A binder at this site must satisfy a chemically mixed surface, where hydrophobic and aromatic side chains lie among hydroxyls, amides and charges. Covering nonpolar groups is favorable, but burying a polar group without a partner has a cost. The target is a transglutaminase-like superfamily protein from the Bacteroidota/Chlorobiota group, and the binder is a nanobody, numbered sequentially along its chain. Nothing here is measured: all structures and effects on binding are computed predictions.

Target: MKVLPNFTIEAKGNISEEFLKRSILSFHQATSYIQNLVYGRNSNKDDLTTVLTDNRGTCSTKHAILNQLAIEHEMNDIKLMLGIFKMNAINTPITASTLSKNHLEYIPEAHTYLKHKDNYFDFTRRNSSPNNFLNDLLFETEIQASEINQGKIQIHKTFLVDWLNKNTDINYSLNDLWEIREQCIRDLSQ

Starting nanobody: QVQLQESGGGLVQAGGSLRLSCVASGRSIEDLSIVWFRQAPGKERKFVAAIEGDSIRYAESVKGRFTISRDNAKNTVHLQMNSLKPEDTAVYYCHSLDFVTFKNYWGKGTQVTVSS

Modelled complex:
């Protein structure tokens, strides 16, 4: 199993100091702590320290705070990634009913994770693994932590427009498809 | 289960020394990561020094003046504080975070006051 570099956390910035306040002293301690946090939206998505002060995060905010921690220690080869994968009944079984009801085999869904060299890492939840999405990956790109909100939505919707244009047997507008996607997300949150 | 208790605080003149102790009970100090924090009145709690296994770290503001050490026989971590300055005045806490259970163990704190 490949592992991320395990660097010592020094007081090198605001993110580093918030980890140190919690006796989190190494990057592997940080990834372990973040992965164990409850999944949930943050009170201020523009302030990554809310992952720690709210004691929760999403795939986006959890990976962005870890990416910023790495950047504060000049570990710039730990990349924050946005992937679009085929979200389907096999990799995401809870979506099966909504997908079937709407006559879709899958919906292209955005996911945020870390990449180092050619290795993938997913700290979203305790049971998360890159294997949940890698075989179904359609597209991936490096993003900056500042892009996890509007930038992510723009990339995702741009992909969906192109996807609908190439899959003309799917008769949904972008707005219709987005609402079906939102139902899948609500299903995941239950 | 795990309890941490600090001692050794007090009033000292600038340039003086104090030795703080953090005594653990319920578990061996060898198995704990012990971190010292300090909190001045009206300010946020700040990292001071840490010991985990053979790894030792210090905040830049205390490097060369403070020394952290572990005494396994007494189940105790010490913080030797030399060349004390008025800005070192704070309540000092020892803390450990368990990375299996994610439980926090805090001491109650010990006051250090450095007069000019």
């Amino acid at each position: 199993m490949k592992v991320l570099p395990n660097f010592t956390i020094e007081a090198k910035g605001n993110i580093s100091e918030e980890f140190l306040k919690r006796s989190i002293l190494s990057f592997h301690q940080a990834t372990s702590y973040i992965q164990n946090l409850v999944y949930g939206r943050n009170s201020n998505k523009d302030d990554l320290t809310t992952v720690l002060t709210d004691n929760r995060g999403t795939c986006s905010t959890k990976h962005a705070i870890l990416n910023q921690l790495a950047i504060e220690h000049e570990m710039n080869d730990i990349k924050l990634m946005l992937g679009i994968f085929k979200m389907n009944a096999i990799n995401t079984p809870i979506t099966a009913s909504t997908l079937s009801k709407n006559h879709l085999e899958y919906i292209p869904e955005a996911h945020t994770y870390l990449k180092h060299k050619d290795n993938y890492f997913d700290f979203t939840r305790r049971n998360s693994s890159p294997n949940n999405f890698l075989n179904d990956l359609l597209f991936e790109t490096e993003i900056q932590a500042s892009e996890i909100n509007q930038g992510k939505i723009q990339i995702h919707k741009t992909f969906l427009v192109d996807w609908l244009n190439k899959n003309t047997d799917i008769n949904y507008s972008l707005n219709d498809l987005w609402e079906i996607r939102e139902q899948c997300i609500r299903d995941l949150s239950q | 289960q795990v309890q941490l208790q600090e001692s050794g605080g007090g009033l000292v003149q600038a340039g003086g020394s104090l030795r703080l102790s953090c005594v653990a009970s319920g578990r061996s100090i060898e198995d704990l990561s012990i971190v010292w924090f300090r909190q001045a009145p009206g300010k946020e709690r700040k990292f001071v020094a840490a010991i985990e296994g053979d790894s030792i770290r210090y905040a830049e503001s205390v490097k060369g003046r403070f020394t952290i050490s572990r005494d396994n026989a007494k189940n105790t971590v010490h913080l030797q504080m030399n060349s004390l300055k008025p800005e070192d005045t704070a309540v000092y806490y020892c803390h450990s975070l368990d990375f299996v259970t994610f439980k926090n163990y805090w001491g109650k704190g010990t006051q250090v006051t450095v007069s000019s």

Each variant is compared with the parent sequence, the best design so far. Swaps are always in the binder.

## Variant 1: positions 57 and 99

The R57→S + F99→L variant is predicted to bind far more weakly than the parent sequence. In the parent, R57 of CDR2 lies against target T8 and L25 and hydrogen-bonds to the backbone of I9 and L25, while F99 of CDR3 covers target I24 and Q29. Serine lacks arginine's reach and leucine lacks the ring, but the variant has no reliable placement to show which matters.

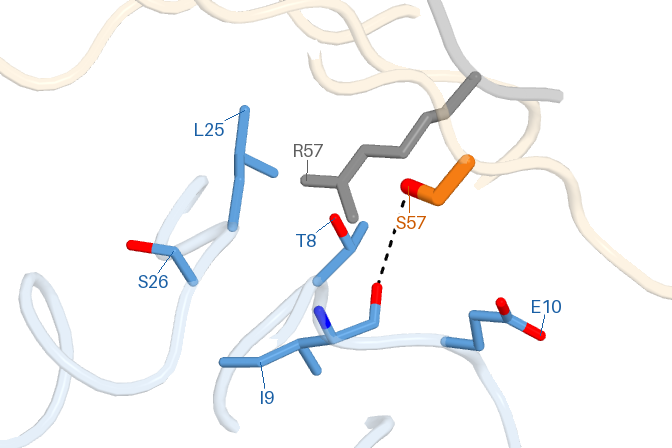
R57→S near target T8, I9 and L25, with the old side chain gray, the new one orange and target residues blue. Here and below, any dashes link polar atoms that lie close in one sampled model; the discussion ignores those that don't recur across predictions.

## Variant 2: positions 99 and 102

With F99→V + F102→I, the predicted hold on the target loosens greatly. V99 touches target Q29 and Y33 but leaves I24, and I102 trades target S32 for L37. New hydrogen bonds appear, yet framework E44 loses its salt bridge to target K21. Two smaller CDR3 side chains may seat the binder less well.

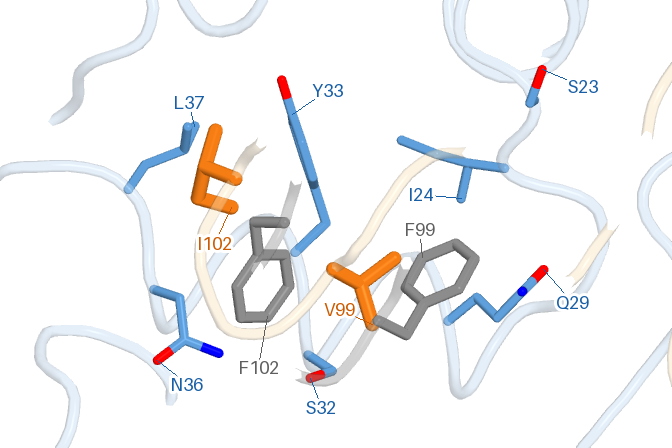
F99→V + F102→I beside target I24, Q29, Y33 and N36.

## Variant 3: positions 52, 97 and 102

On E52→Q + L97→V + F102→N, predicted binding improves, and this becomes the parent sequence. Q52 preserves the hydrogen bond to target Q29, while V97 keeps Y33 and gives up I24. Where F102 only rested against the target helix, N102 hydrogen-bonds to N36 and the backbone of Y33. Binder F99 also gains Y33, and the backbone at 99 and 100 bonds to N36. Pairing polar groups plausibly helps, though no swap is isolated.

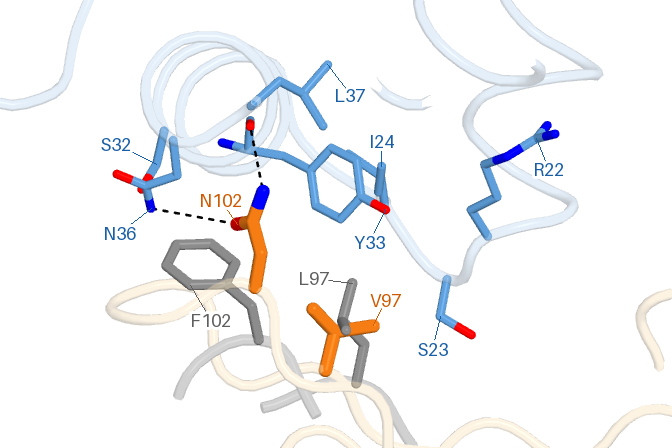
F102→N + L97→V near target I24, Y33 and N36.

## Variant 4: positions 53 and 100

As a result of G53→D + V100→T, predicted affinity increases, and both swaps carry forward. Position 53 in CDR2 has no lasting target contact either way. The V100 backbone bonds to target N36 and R126, whereas T100 only grazes them. These contacts do not explain the gain.

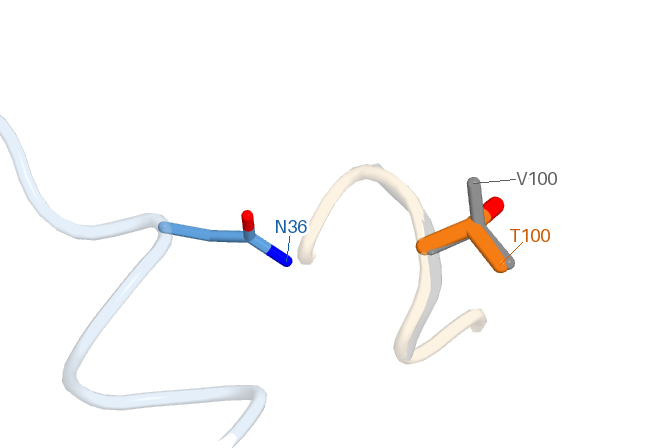
V100→T beside target N36.

## Variant 5: positions 33, 97 and 99

Against the parent sequence, S33→I + V97→Q + F99→V is expected to bind much more weakly. Binder S33 in CDR1 only brushes target L25, but V97 and F99 both lean on target Y33. Making one polar and shrinking the other may undo that nonpolar cluster, although the variant cannot be positioned with confidence.

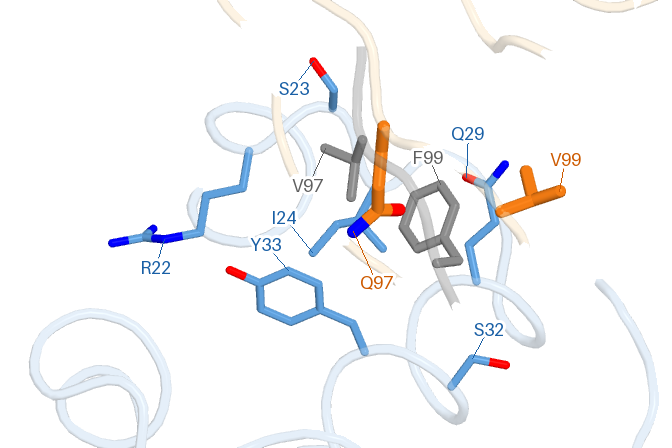
F99→V + V97→Q, laid onto the parent's pose, near target I24, Q29 and Y33.

## Variant 6: positions 57, 99 and 104

Provided R57→I + F99→T + N104→Y are present, the modelled grip loosens sharply. In this parent, R57 bonds to the target I9 backbone and forms a salt bridge with E10; isoleucine keeps only the T8 contact. T99 loses target I24, and the bridge from E44 to target K21 goes too. Y104 gains contact with target R22 and a hydrogen bond to Y33, which apparently cannot compensate.

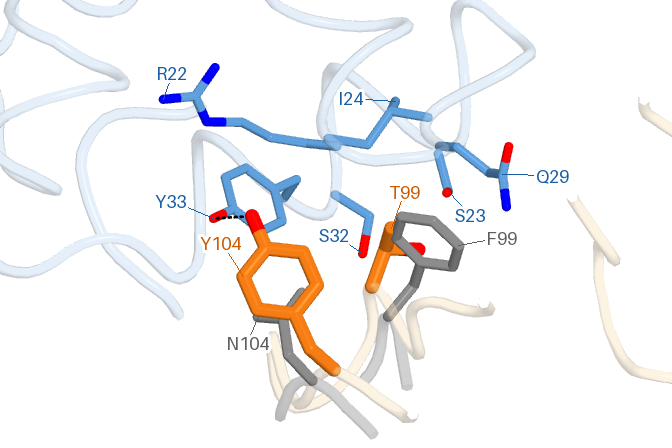
F99→T + N104→Y near target R22, I24 and Y33.

## Variant 7: positions 57, 100 and 102

With R57→K + T100→D + N102→V, predicted binding suffers heavily, and no dependable pose emerges. Lysine keeps the charge but not arginine's broad hydrogen-bonding group, and valine cannot reproduce the amide's bonds to target Y33 and N36. Either could contribute, as could the new charge at 100.

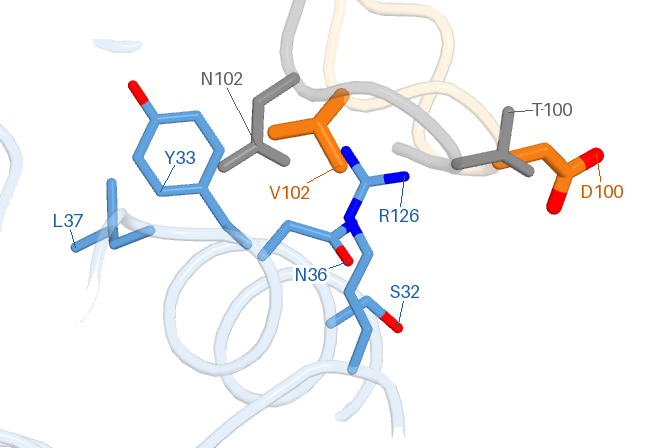
N102→V + T100→D, laid onto the parent's pose, near target Y33, N36 and R126.

## Variant 8: positions 35, 52 and 100

After V35→L + Q52→Y + T100→A, computed affinity decreases steeply. In the parent, V35 sits against target S23, Q52 bonds to Q29, and T100 makes little contact. Larger side chains at 35 and 52 may crowd the interface, but the variant's placement is too uncertain to tell.

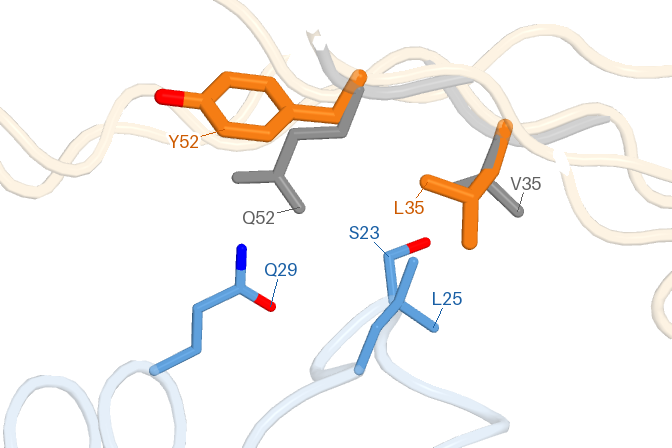
V35→L + Q52→Y, laid onto the parent's pose, near target S23, L25 and Q29.

## Variant 9: positions 57 and 99

The R57→V + F99→S variant is predicted to bind far more weakly and finds no convincing pose. Valine cannot make arginine's polar links to target I9 and E10, and serine offers little surface to I24 and Y33. Two likely anchors disappear together.

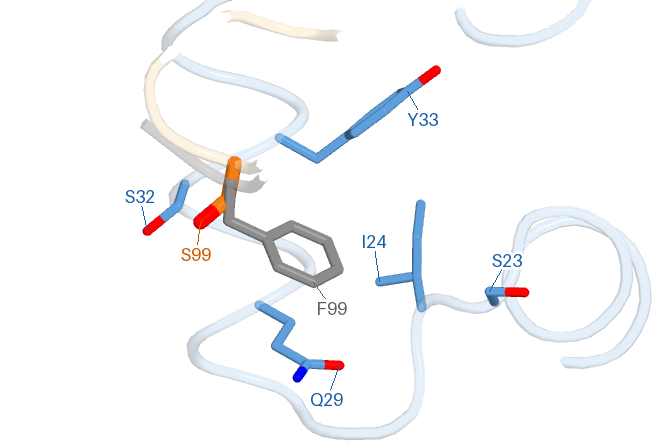
F99→S, laid onto the parent's pose, near target I24, Q29 and Y33.

## Variant 10: positions 57 and 104

Given R57→Y + N104→Q, the expected hold loosens greatly, leaving the pose unresolved. Since N104 hardly reaches target Y33 and glutamine is similar, suspicion falls on position 57. Tyrosine is large but cannot form the salt bridge to target E10.

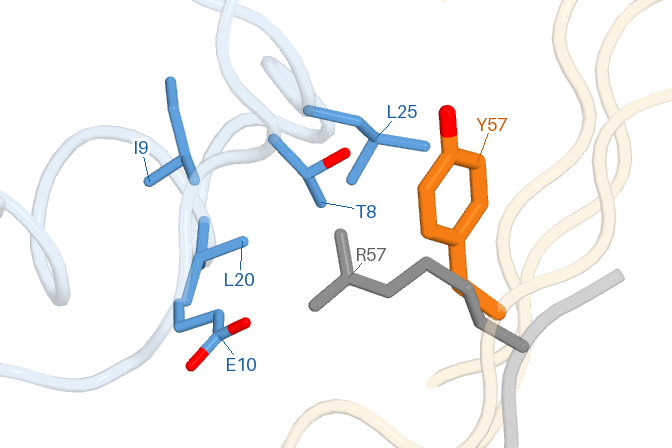
R57→Y near target T8, I9 and E10.

## Variant 11: positions 35, 99 and 102

For V35→Q + F99→L + N102→K, predicted binding suffers badly, with no trustworthy placement. The swaps put a longer polar group by target S23, remove the ring beside I24 and Y33, and replace the amide paired with N36 by a charge. Their effects cannot be separated.

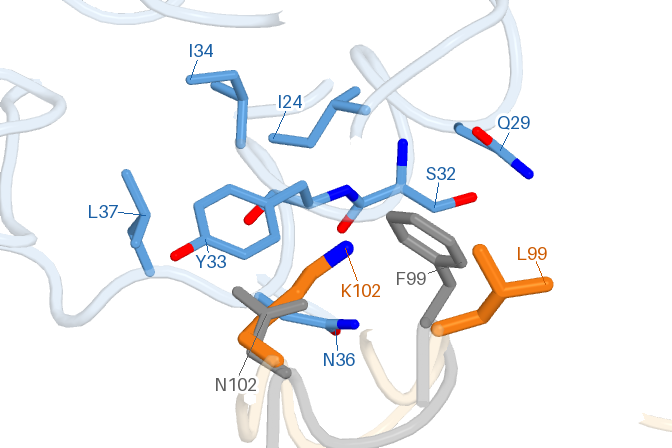
N102→K + F99→L, laid onto the parent's pose, near target I24, Y33 and N36.

## Variant 12: positions 35, 95 and 99

As a result of V35→W + H95→G + F99→L, predicted affinity falls a long way. The binder docks differently: W35 leaves target S23 for T8, I9 and L25, and L99 moves to N6, F7 and T8. Glycine forfeits the hydrogen bond from H95 to target S23. Adding bulk while removing that bond may make the original fit untenable.

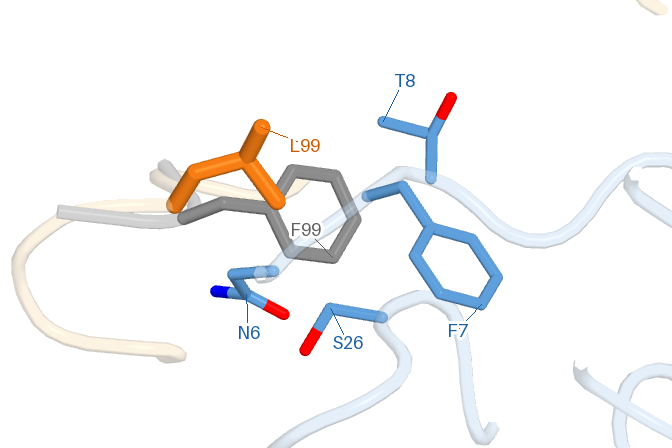
F99→L near target N6, F7 and T8, with the old binder laid onto the new pose.

## Variant 13: positions 50 and 102

Next to the parent sequence, A50→I + N102→W is modelled as a much weaker binder, and its position is uncertain. A50 in CDR2 just skims target L25. Both swaps add bulk, and tryptophan probably cannot reproduce asparagine's compact bonding to target Y33 and N36.

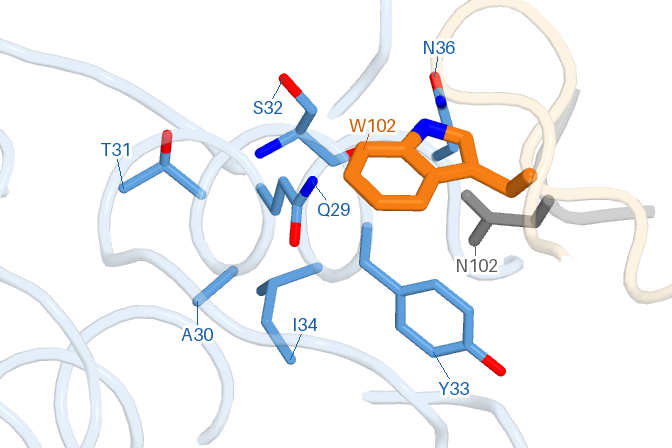
N102→W, laid onto the parent's pose, near target S32, Y33 and N36.

## Variant 14: positions 57, 100 and 102

With R57→Q + T100→V + N102→F in place, the predicted hold loosens drastically. Q57 retains target T8 but loses I9 and E10, and V100 has no stable contact. F102 rests on target S32, Y33 and N36 without hydrogen bonds. Binder V97 loses target Y33, and the F99 backbone loses N36. Added nonpolar contact with target L20 and L25 seems a poor exchange.

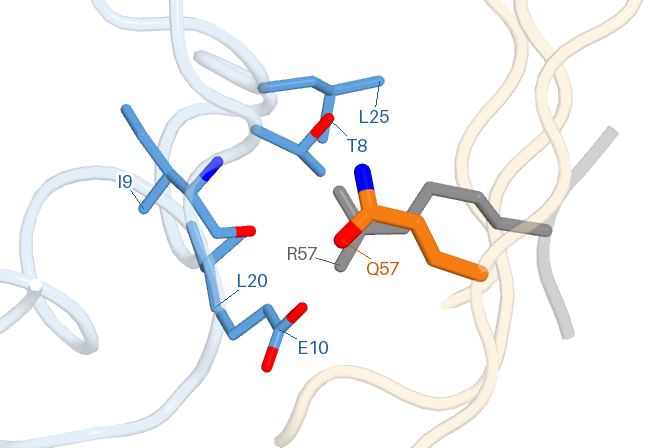
R57→Q near target T8, I9 and E10.

## Variant 15: positions 28, 33 and 55

On S28→T + S33→Q + S55→D, predicted binding improves, and all three swaps are kept. Positions 28 and 55 make no sustained target contact before or after. Where binder S33 only brushes target L25, Q33 lies along it and hydrogen-bonds to Q29 and the S23 backbone. Framework F37 also gains target L20. Glutamine's reach and amide tip are the likeliest explanation, though it is not tested alone.

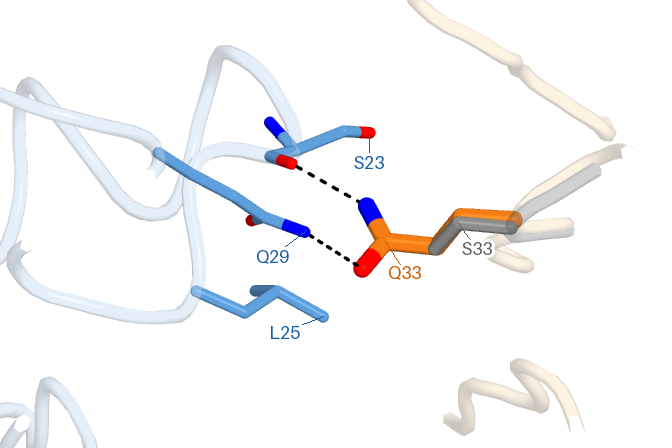
S33→Q beside target S23, L25 and Q29.

## What the target asks for

Variant 15 is the best design overall, combining the swaps of variants 3, 4 and 15. It is predicted to bind far better than the start, with a confidently modelled interface.

Final nanobody: QVQLQESGGGLVQAGGSLRLSCVASGRTIEDLQIVWFRQAPGKERKFVAAIQDDDIRYAESVKGRFTISRDNAKNTVHLQMNSLKPEDTAVYYCHSVDFTTNKNYWGKGTQVTVSS

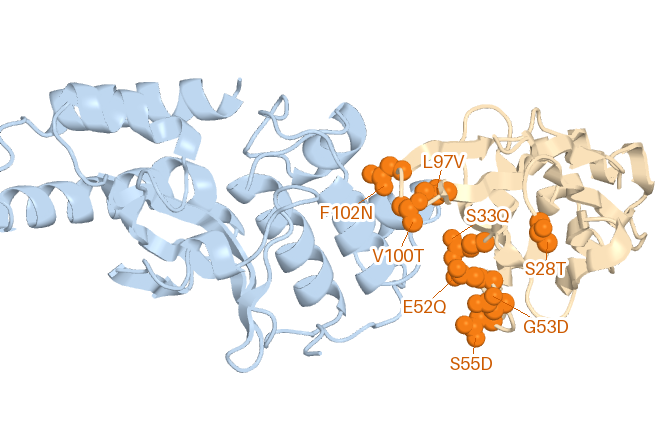
The final complex, target pale blue and binder pale orange, with side chains that differ from the start as orange spheres.

The predictions favor a nonpolar cluster supported by well-placed polar groups. Binder F99 supplies a ring against target I24, Q29 and Y33, with small hydrophobic V97 alongside. Amides suit the polar partners: Q33 for target Q29 and the S23 backbone, Q52 for Q29, and N102 for the Y33 backbone. R57 reaches the target I9 backbone, though its E10 salt bridge is absent from the final model. Compact V35, aromatic F37 and hydrogen-bonding H95 meet target S23, while acidic E44 pairs with K21.

The predictions argue against replacing R57 or F99, giving up N102, or enlarging V35. Every variant that does so fares far worse, but each carries several swaps, so these are patterns rather than isolated effects.